# Nanobody substitutions against a bacterial helix-turn-helix transcriptional regulator

Target, a helix-turn-helix transcriptional regulator from bacteria: MTDTVRDIFLAFVRVHILYHAAHERIFGAGMAEELGRHGYTLSPGTLYPLLHRLELEGLLVSESEVVGGKVRKYYVATDRGREVLAEIRPKLSELVGEALPHEPNAAARTKSSRTTRR

Starting nanobody (VHH), numbered sequentially along the chain: QVQLVESGGGLVQPGGSLRLSCAASRSLSSFFSMGWYRQAPGKERESVASHYVGDVIWYADSVKGRFTISRDNAKNTVYLQMNSLKPEDTAVYYCTTRDYKGDERSWGQGTQVTVSS

Predicted structure:
Amino acid sequence: MTDTVRDIFLAFVRVHILYHAAHERIFGAGMAEELGRHGYTLSPGTLYPLLHRLELEGLLVSESEVVGGKVRKYYVATDRGREVLAEIRPKLSELVGEALPHEPNAAARTKSSRTTRR
Amino acid sequence: QVQLVESGGGLVQPGGSLRLSCAASRSLSSFFSMGWYRQAPGKERESVASHYVGDVIWYADSVKGRFTISRDNAKNTVYLQMNSLKPEDTAVYYCTTRDYKGDERSWGQGTQVTVSS
Repeated sequence: MTDTVRDIFLAFVRVHILYHAAHERIFGAGMAEELGRHGYTLSPGTLYPLLHRLELEGLLVSESEVVGGKVRKYYVATDRGREVLAEIRPKLSELVGEALPHEPNAAARTKSSRTTRR
Repeated sequence: QVQLVESGGGLVQPGGSLRLSCAASRSLSSFFSMGWYRQAPGKERESVASHYVGDVIWYADSVKGRFTISRDNAKNTVYLQMNSLKPEDTAVYYCTTRDYKGDERSWGQGTQVTVSS
């Protein structure tokens, strides 16, 4: 995997983390499993620094609980984290509209598809 | 320094309902986490339900679908509505909060819930 592709995928991983933390409390091992279901295999040495950085940036907040005799750290999105996620959504929507249609005339097909159906 | 006062515990038959209340001495908006823990005799204290900033709500699997956490910001009060109660729900229930400024939870004194025929 090239450094560019890795950086892009780690950006997508950060968005996944923000999304899930905005809807549920998350923890490291649970997030690793969820990301694995999306095709992202992250080591603990990659995932836990991402969570920590998001907290330092004020996008997540955490608390610890003892579960079955061991400490588990849970994260939720802050109000600022929710604002960031909201800022990302329109840009993600525009990117999806350009990146996902892979026919030779994807842009022309998008503009002309309404005309074709008429 | 947050004071938390629980009320609403008691004795109830299986299948019954109770509503626990927790009055806080500060605005609920100052907490990122509010919730309920319980401890049965001889068992570890366990988290039951949590209400986080952004209206993120979590329930333990053992109570999901039967218990509902809610809040009234005007009264600085957090509630736990407990329906379809089972003997296994018998415990002392503790209200807990955590603010943004510290790492320490605040705890109430607890209220006893006993589910017995």

All structures and outcomes here come from computational prediction, and none reflects a measured affinity.

## Step 1: F32E

With F32E, the modelled interface deteriorates sharply. In the starting design, which is the initial working design, Phe32 of CDR1 lies against the target's strand residues Val61, Ser62 and Glu63. The glutamate variant cannot be placed on the target with confidence. A likely reason is the loss of a broad aromatic surface, perhaps made worse by a negative charge near Glu63. Phe32 stays.

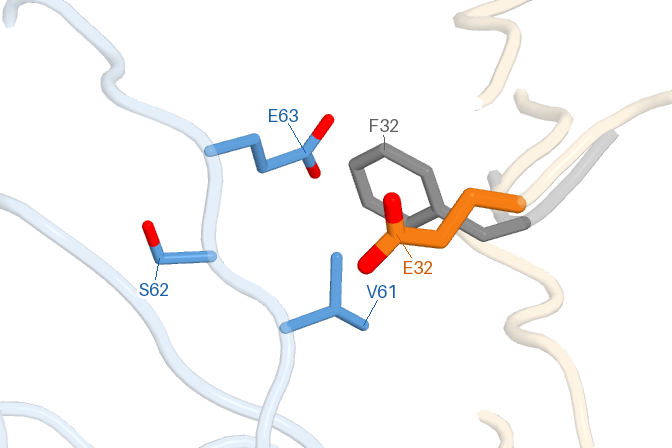
F32E, laid onto the earlier design's pose beside target Val61, Ser62 and Glu63, with the old side chain in gray, the new one in orange and the target's residues in blue. Only one of the repeated predictions is pictured each time, with dashes for its possible hydrogen bonds; the text follows the consensus of the predictions, so the two can differ.

## Step 2: F32N

F32N is expected to hurt badly. Asparagine replaces the ring that covers the target's Val61 to Glu63 with a small polar amide, and no reliable binding arrangement emerges. Since asparagine is neutral, charge repulsion cannot account for both results at this position. The missing ring is the more plausible common cause, and phenylalanine is kept.

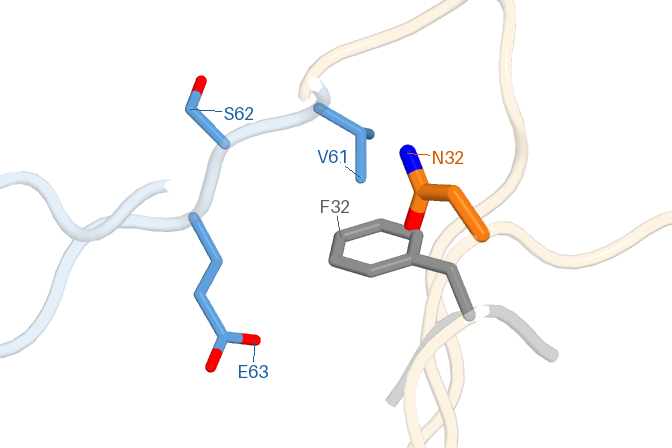
F32N, shown with target Val61, Ser62 and Glu63.

## Step 3: R98Q

The modelled interface deteriorates with R98Q. Arg98, in the binder's CDR3, rests against the target's Glu63, whereas Gln98 only grazes Ser62 and Glu63. Glutamine is shorter and uncharged, so it probably gives up both close contact and a general attraction to the acidic side chain. The working design retains arginine.

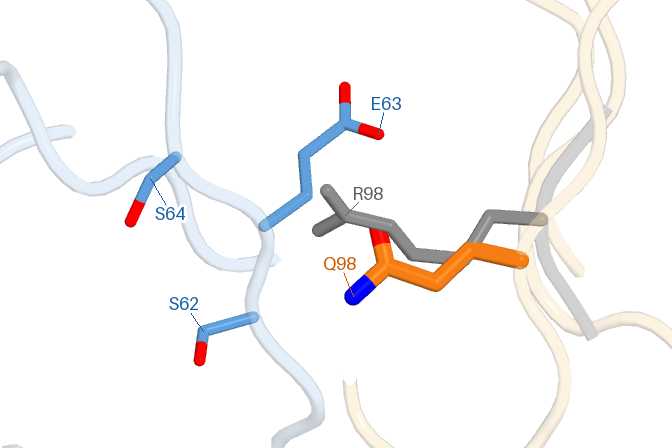
R98Q, shown with target Ser62, Glu63 and Ser64.

## Step 4: R98V

R98V is expected to hurt considerably. The binder's Arg98 reaches the target's Glu63, but with valine the prediction no longer settles on a dependable complex. Valine is short, branched and nonpolar. Together with the glutamine result, this suggests that the position needs reach and a positive charge. The substitution is dropped.

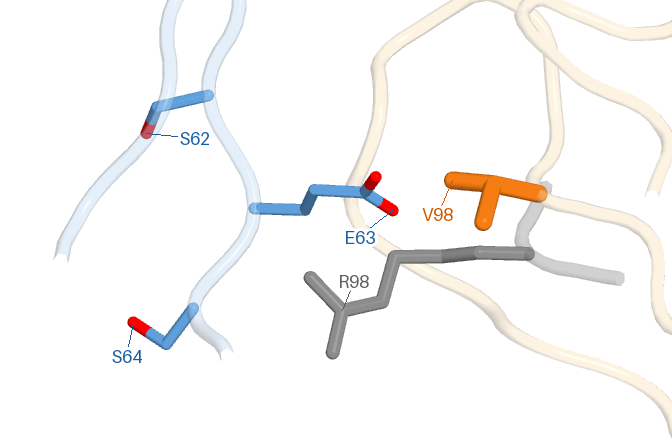
R98V, shown with target Ser62, Glu63 and Ser64.

## Step 5: Y52K

Under Y52K, the modelled interface deteriorates severely. Tyr52 in CDR2 hydrogen-bonds to the target's Arg25 and Glu63, and also sits snugly against them and Val76, linking a loop to the strands. The lysine variant has no trustworthy placement. Although lysine could in principle pair with Glu63, it lacks the ring and hydroxyl that appear to suit this mixed surface, and it would bring a positive charge near Arg25. Tyr52 remains.

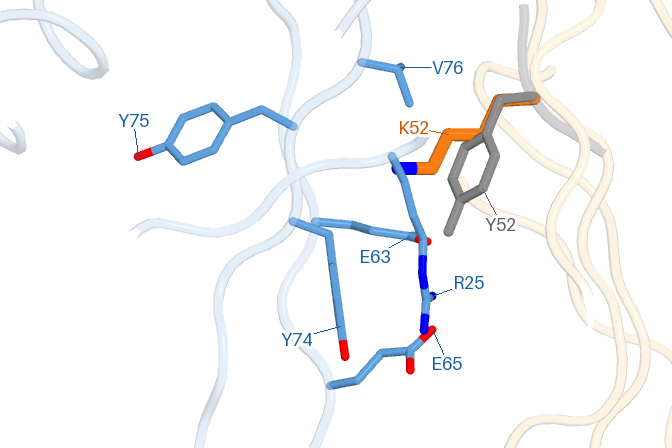
Y52K, laid onto the earlier design's pose, with target residues including Arg25, Glu63 and Val76.

## Step 6: W58D

W58D causes a large deterioration in the modelled interface. The binder's Trp58, in CDR2, lies against the target's Arg25. Aspartate might seem a natural partner for arginine, yet the position of this variant on the target becomes uncertain. A flat ring may suit arginine's planar end better here than a short carboxylate does, and the target's neighbouring Glu24 could also disfavor an acid. The working design is unchanged.

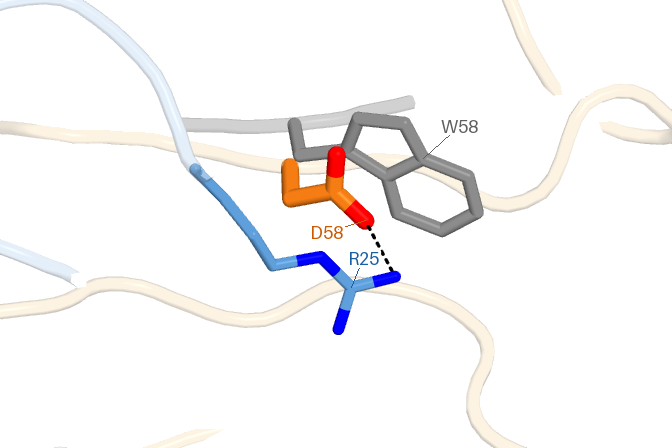
W58D, shown with target Arg25.

## Step 7: Y52H

Y52H is expected to hurt substantially. The tyrosine's contacts with the target's Arg25, Glu63 and Val76 give way to a complex that cannot be modelled reliably. Histidine is aromatic and can form hydrogen bonds, but it is shorter, so it probably cannot span the same partners. Tyrosine is retained.

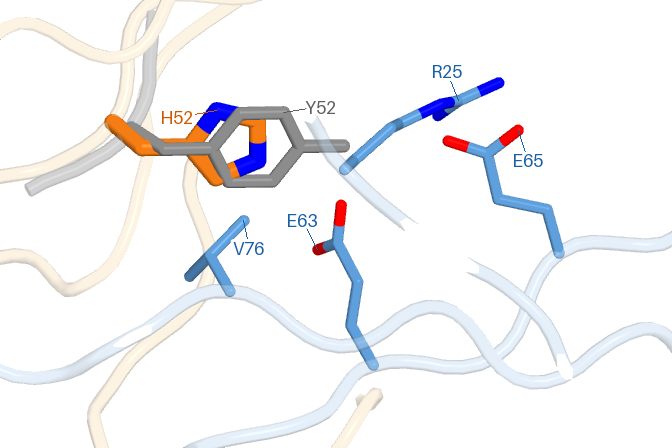
Y52H, laid onto the earlier design's pose, with target Arg25, Glu63, Glu65 and Val76.

## Step 8: W58H

With W58H, the modelled interface improves greatly. Trp58 simply leans on the target's Arg25, while His58 keeps that contact and adds a hydrogen bond to the same residue. Unlike tryptophan, neutral histidine has a ring nitrogen that can accept a hydrogen bond. A compact ring with a well-placed polar atom is thus a plausible source of the gain. W58H enters the working design.

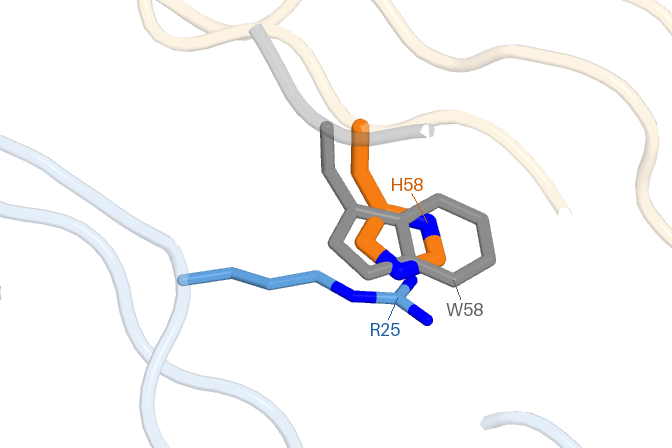
W58H, shown with target Arg25.

## Step 9: Y52V

The modelled interface deteriorates heavily when Y52V is added to the His58 design. Valine cannot make the side-chain hydrogen bonds that Tyr52 forms with the target's Arg25 and Glu63, and it offers much less surface to Val76. The variant yields no credible docking geometry, which suggests that His58 cannot make up for the missing tyrosine. Tyr52 stays in place.

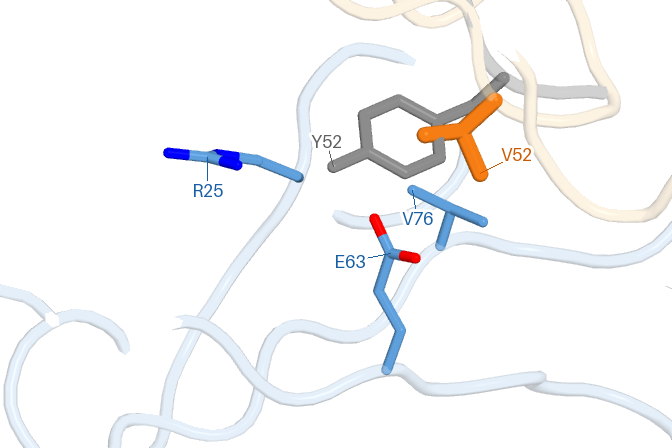
Y52V, laid onto the earlier design's pose, with target Arg25, Glu63 and Val76.

## Step 10: S33T

S33T is expected to hurt a great deal. Ser33 in CDR1 hydrogen-bonds to the target's Glu63, but Thr33 only brushes that residue. Threonine still has a hydroxyl, so its extra methyl group may crowd the site or turn the hydroxyl away. Elsewhere, the binder's Phe32 gains contact with the target's Val76 and its Arg98 forms a salt bridge with Glu63, but these additions do not rescue the variant. Serine is kept.

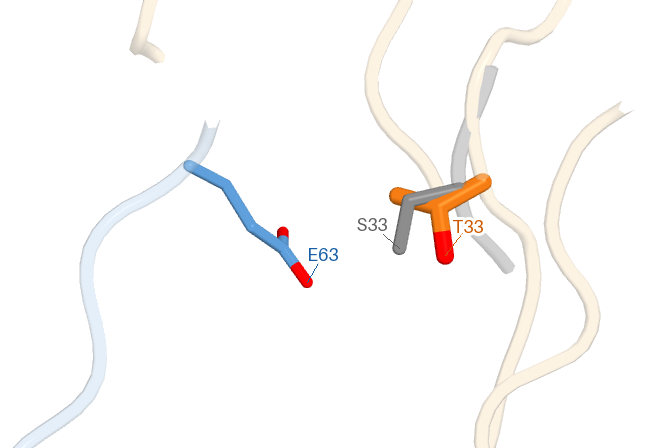
S33T, shown with target Glu63.

## Step 11: H58K

H58K makes the modelled interface deteriorate drastically. His58 both touches and hydrogen-bonds to the target's Arg25, whereas the lysine variant finds no dependable position. Lysine has no ring, cannot accept a hydrogen bond when protonated, and probably repels the arginine. With both aspartate and lysine faring poorly, a neutral ring looks like the better partner for Arg25. His58 remains in the working design.

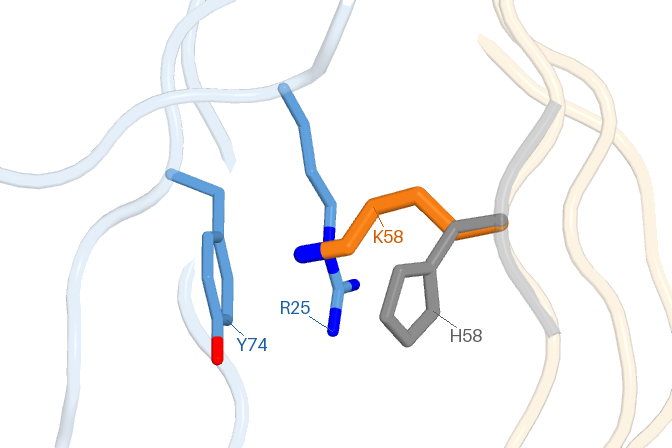
H58K, laid onto the earlier design's pose, with target Arg25 and Tyr74.

## Step 12: R98K

R98K is expected to help. The binder's Lys98 rests against the target's Glu63 just as Arg98 does, so the contacts do not explain the gain. Lysine does preserve the long, positively charged side chain that glutamine and valine lack, and its slimmer tip may be easier to accommodate. The working design now carries W58H+R98K.

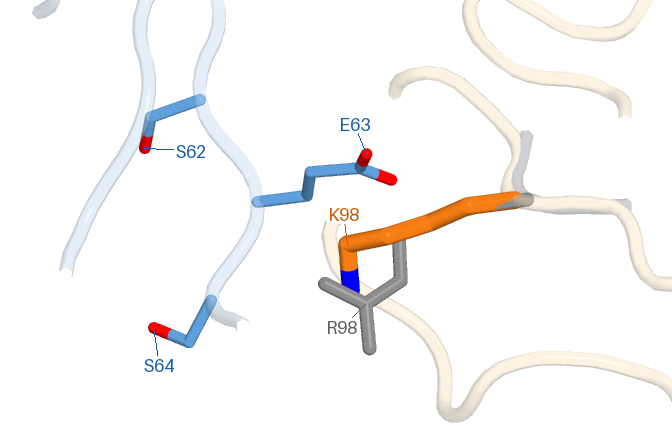
R98K, shown with target Ser62, Glu63 and Ser64.

## Step 13: G54W

With G54W, the modelled interface deteriorates steeply. Gly54 in CDR2 makes only glancing contact with Arg82, on a target helix. Tryptophan offers far more surface, but the resulting complex is too uncertain to interpret. There may be no room for the large ring, or the loop may depend on a backbone shape that glycine adopts easily. Glycine stays.

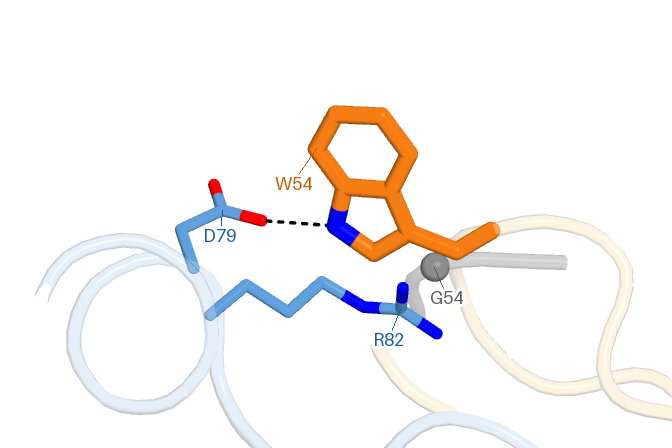
G54W, shown with target Asp79 and Arg82.

## Step 14: V53R

V53R is expected to hurt markedly. In the working design, the backbone of CDR2's Val53 hydrogen-bonds to the target's Arg82. Arg53 instead forms a salt bridge with Asp79 on the same helix, while the binder's Phe32 loses contact with the target's Ser62 and picks up Val76. The new ion pair apparently does not pay for the lost backbone bond and the shift in CDR1 contacts, and the added charge may sit poorly near Arg82. Val53 is retained.

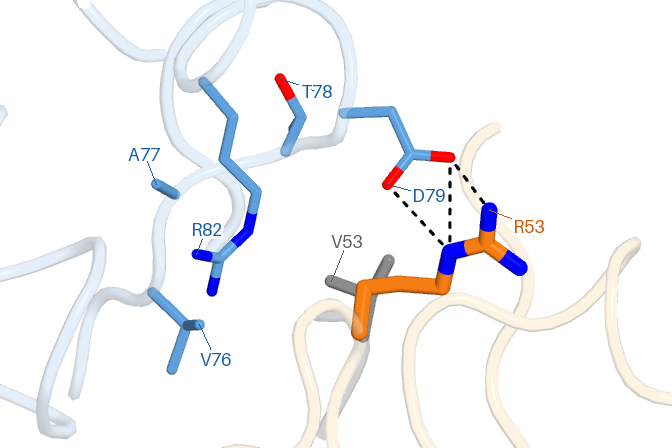
V53R, shown with target Val76, Ala77, Thr78, Asp79 and Arg82.

## Step 15: R105W

A major deterioration of the modelled interface follows R105W. Arg105 in CDR3 forms a salt bridge with the target's Glu63, which Trp105 can touch but cannot pair with by charge. The effect spreads to CDR1: Ser33 loses its hydrogen bond to Glu63, and Phe32 comes away from Ser62 and Glu63. The binder's Phe32 and Val56 both gain contact with the target's Val76, without making up the loss. The salt bridge may therefore help hold the surrounding contacts in register. Arg105 is kept.

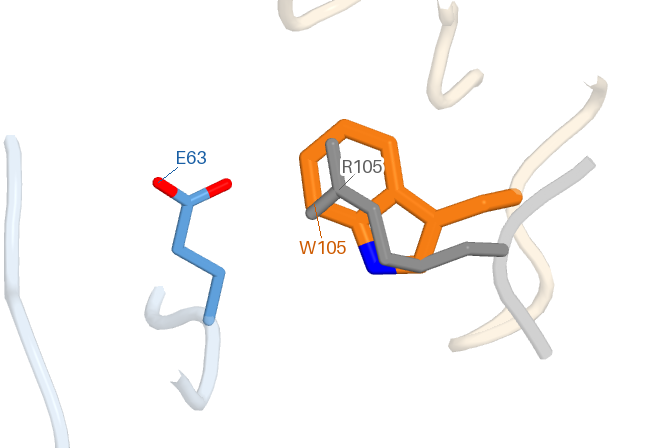
R105W, shown with target Glu63.

## Step 16: Y52L

Y52L is expected to hurt severely. Leu52 still meets the target's Arg25 and now touches Tyr74, but it loses the tyrosine's hydrogen bonds and its contact with Glu63 and Val76. The binder's Val53 gains contact with Val76, while Ser33 loses its bond to Glu63 and Phe32 leaves Ser62. Hydrophobic bulk alone seems insufficient. As with lysine, histidine and valine, the likely deficit is a long aromatic side chain ending in a hydroxyl. The substitution is not carried forward.

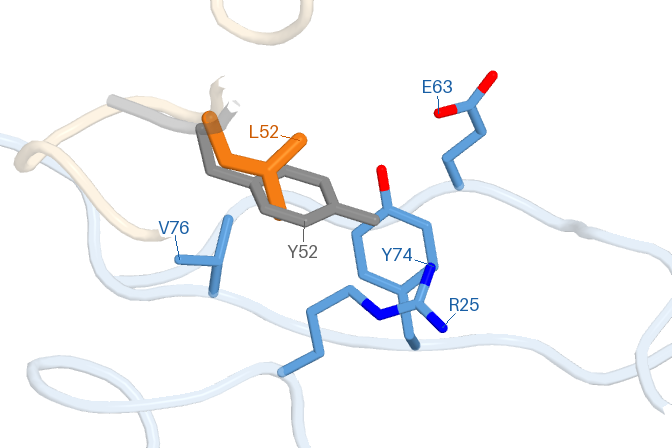
Y52L, shown with target Arg25, Glu63, Tyr74 and Val76.

## Step 17: F32I

The modelled interface deteriorates sharply with F32I. Phe32 covers the target's Val61, Ser62 and Glu63, whereas Ile32 reaches only Val61. The binder's Val56 gains contact with the target's Val76, and its Tyr100 with Val61, but the backbone hydrogen bond from Val53 to the target's Arg82 disappears. Since this nonpolar replacement fares poorly alongside the polar ones, the ring's breadth and flatness probably matter in addition to its hydrophobicity. Phe32 remains.

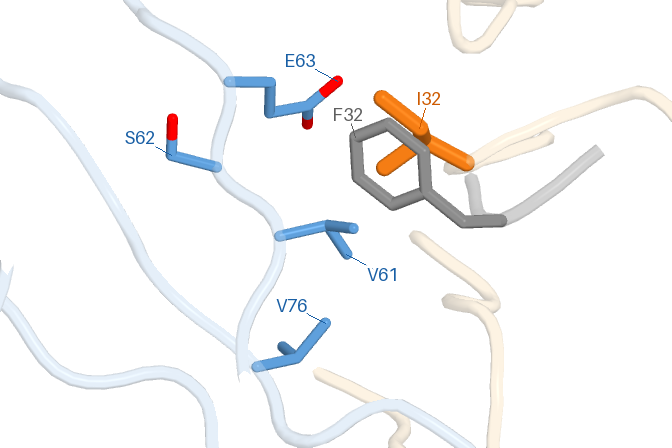
F32I, shown with target Val61, Ser62, Glu63 and Val76.

## The resulting design

The best design overall carries W58H+R98K: QVQLVESGGGLVQPGGSLRLSCAASRSLSSFFSMGWYRQAPGKERESVASHYVGDVIHYADSVKGRFTISRDNAKNTVYLQMNSLKPEDTAVYYCTTKDYKGDERSWGQGTQVTVSS

Its modelled interface is confidently placed and greatly improved over the start, with a large gain from W58H and a further gain from R98K. Contacts with the target's Glu65 also differ. The starting hydrogen bond from framework Tyr37 and salt bridge from Arg105 are absent, and framework Ser47 lies against Glu65 instead. These differences cannot be assigned to either substitution individually.

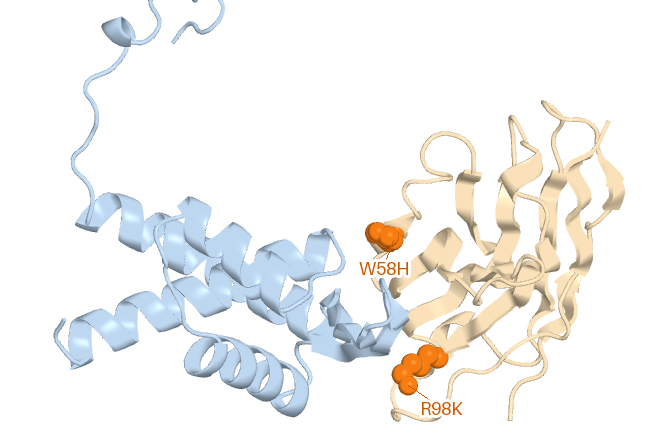
The whole final complex, with the target in pale blue, the binder in pale orange and the side chains that differ from the start as orange spheres.

## What the predictions favor against this target

The predicted interface centres on the target's Glu63 and Arg25. Around Glu63, the predictions favor a small hydroxyl side chain at binder position 33, a salt-bridging arginine at 105 and a long positive side chain at 98, where lysine does best among those tried. Phenylalanine at binder position 32 supplies a broad ring over the target's Val61 to Glu63.

At Arg25, they favor neutral rings that also form hydrogen bonds: histidine at binder position 58, and tyrosine at 52, which reaches across to Glu63 and Val76. Near the target's Arg82, they favor keeping the binder's Val53, with its backbone hydrogen bond, and the small Gly54. The binder's Val56 lies against the target's His23 and Glu24, though no replacement is tested there.

The changes expected to hurt are replacing Phe32 or Tyr52 with smaller or nonaromatic side chains, putting a charged residue at 58, removing the positive charge at 98 or 105, and adding bulk at 33, 53 or 54. A new salt bridge or extra contact with the target's Val76 does not compensate in these models when the established hydrogen bonds are lost.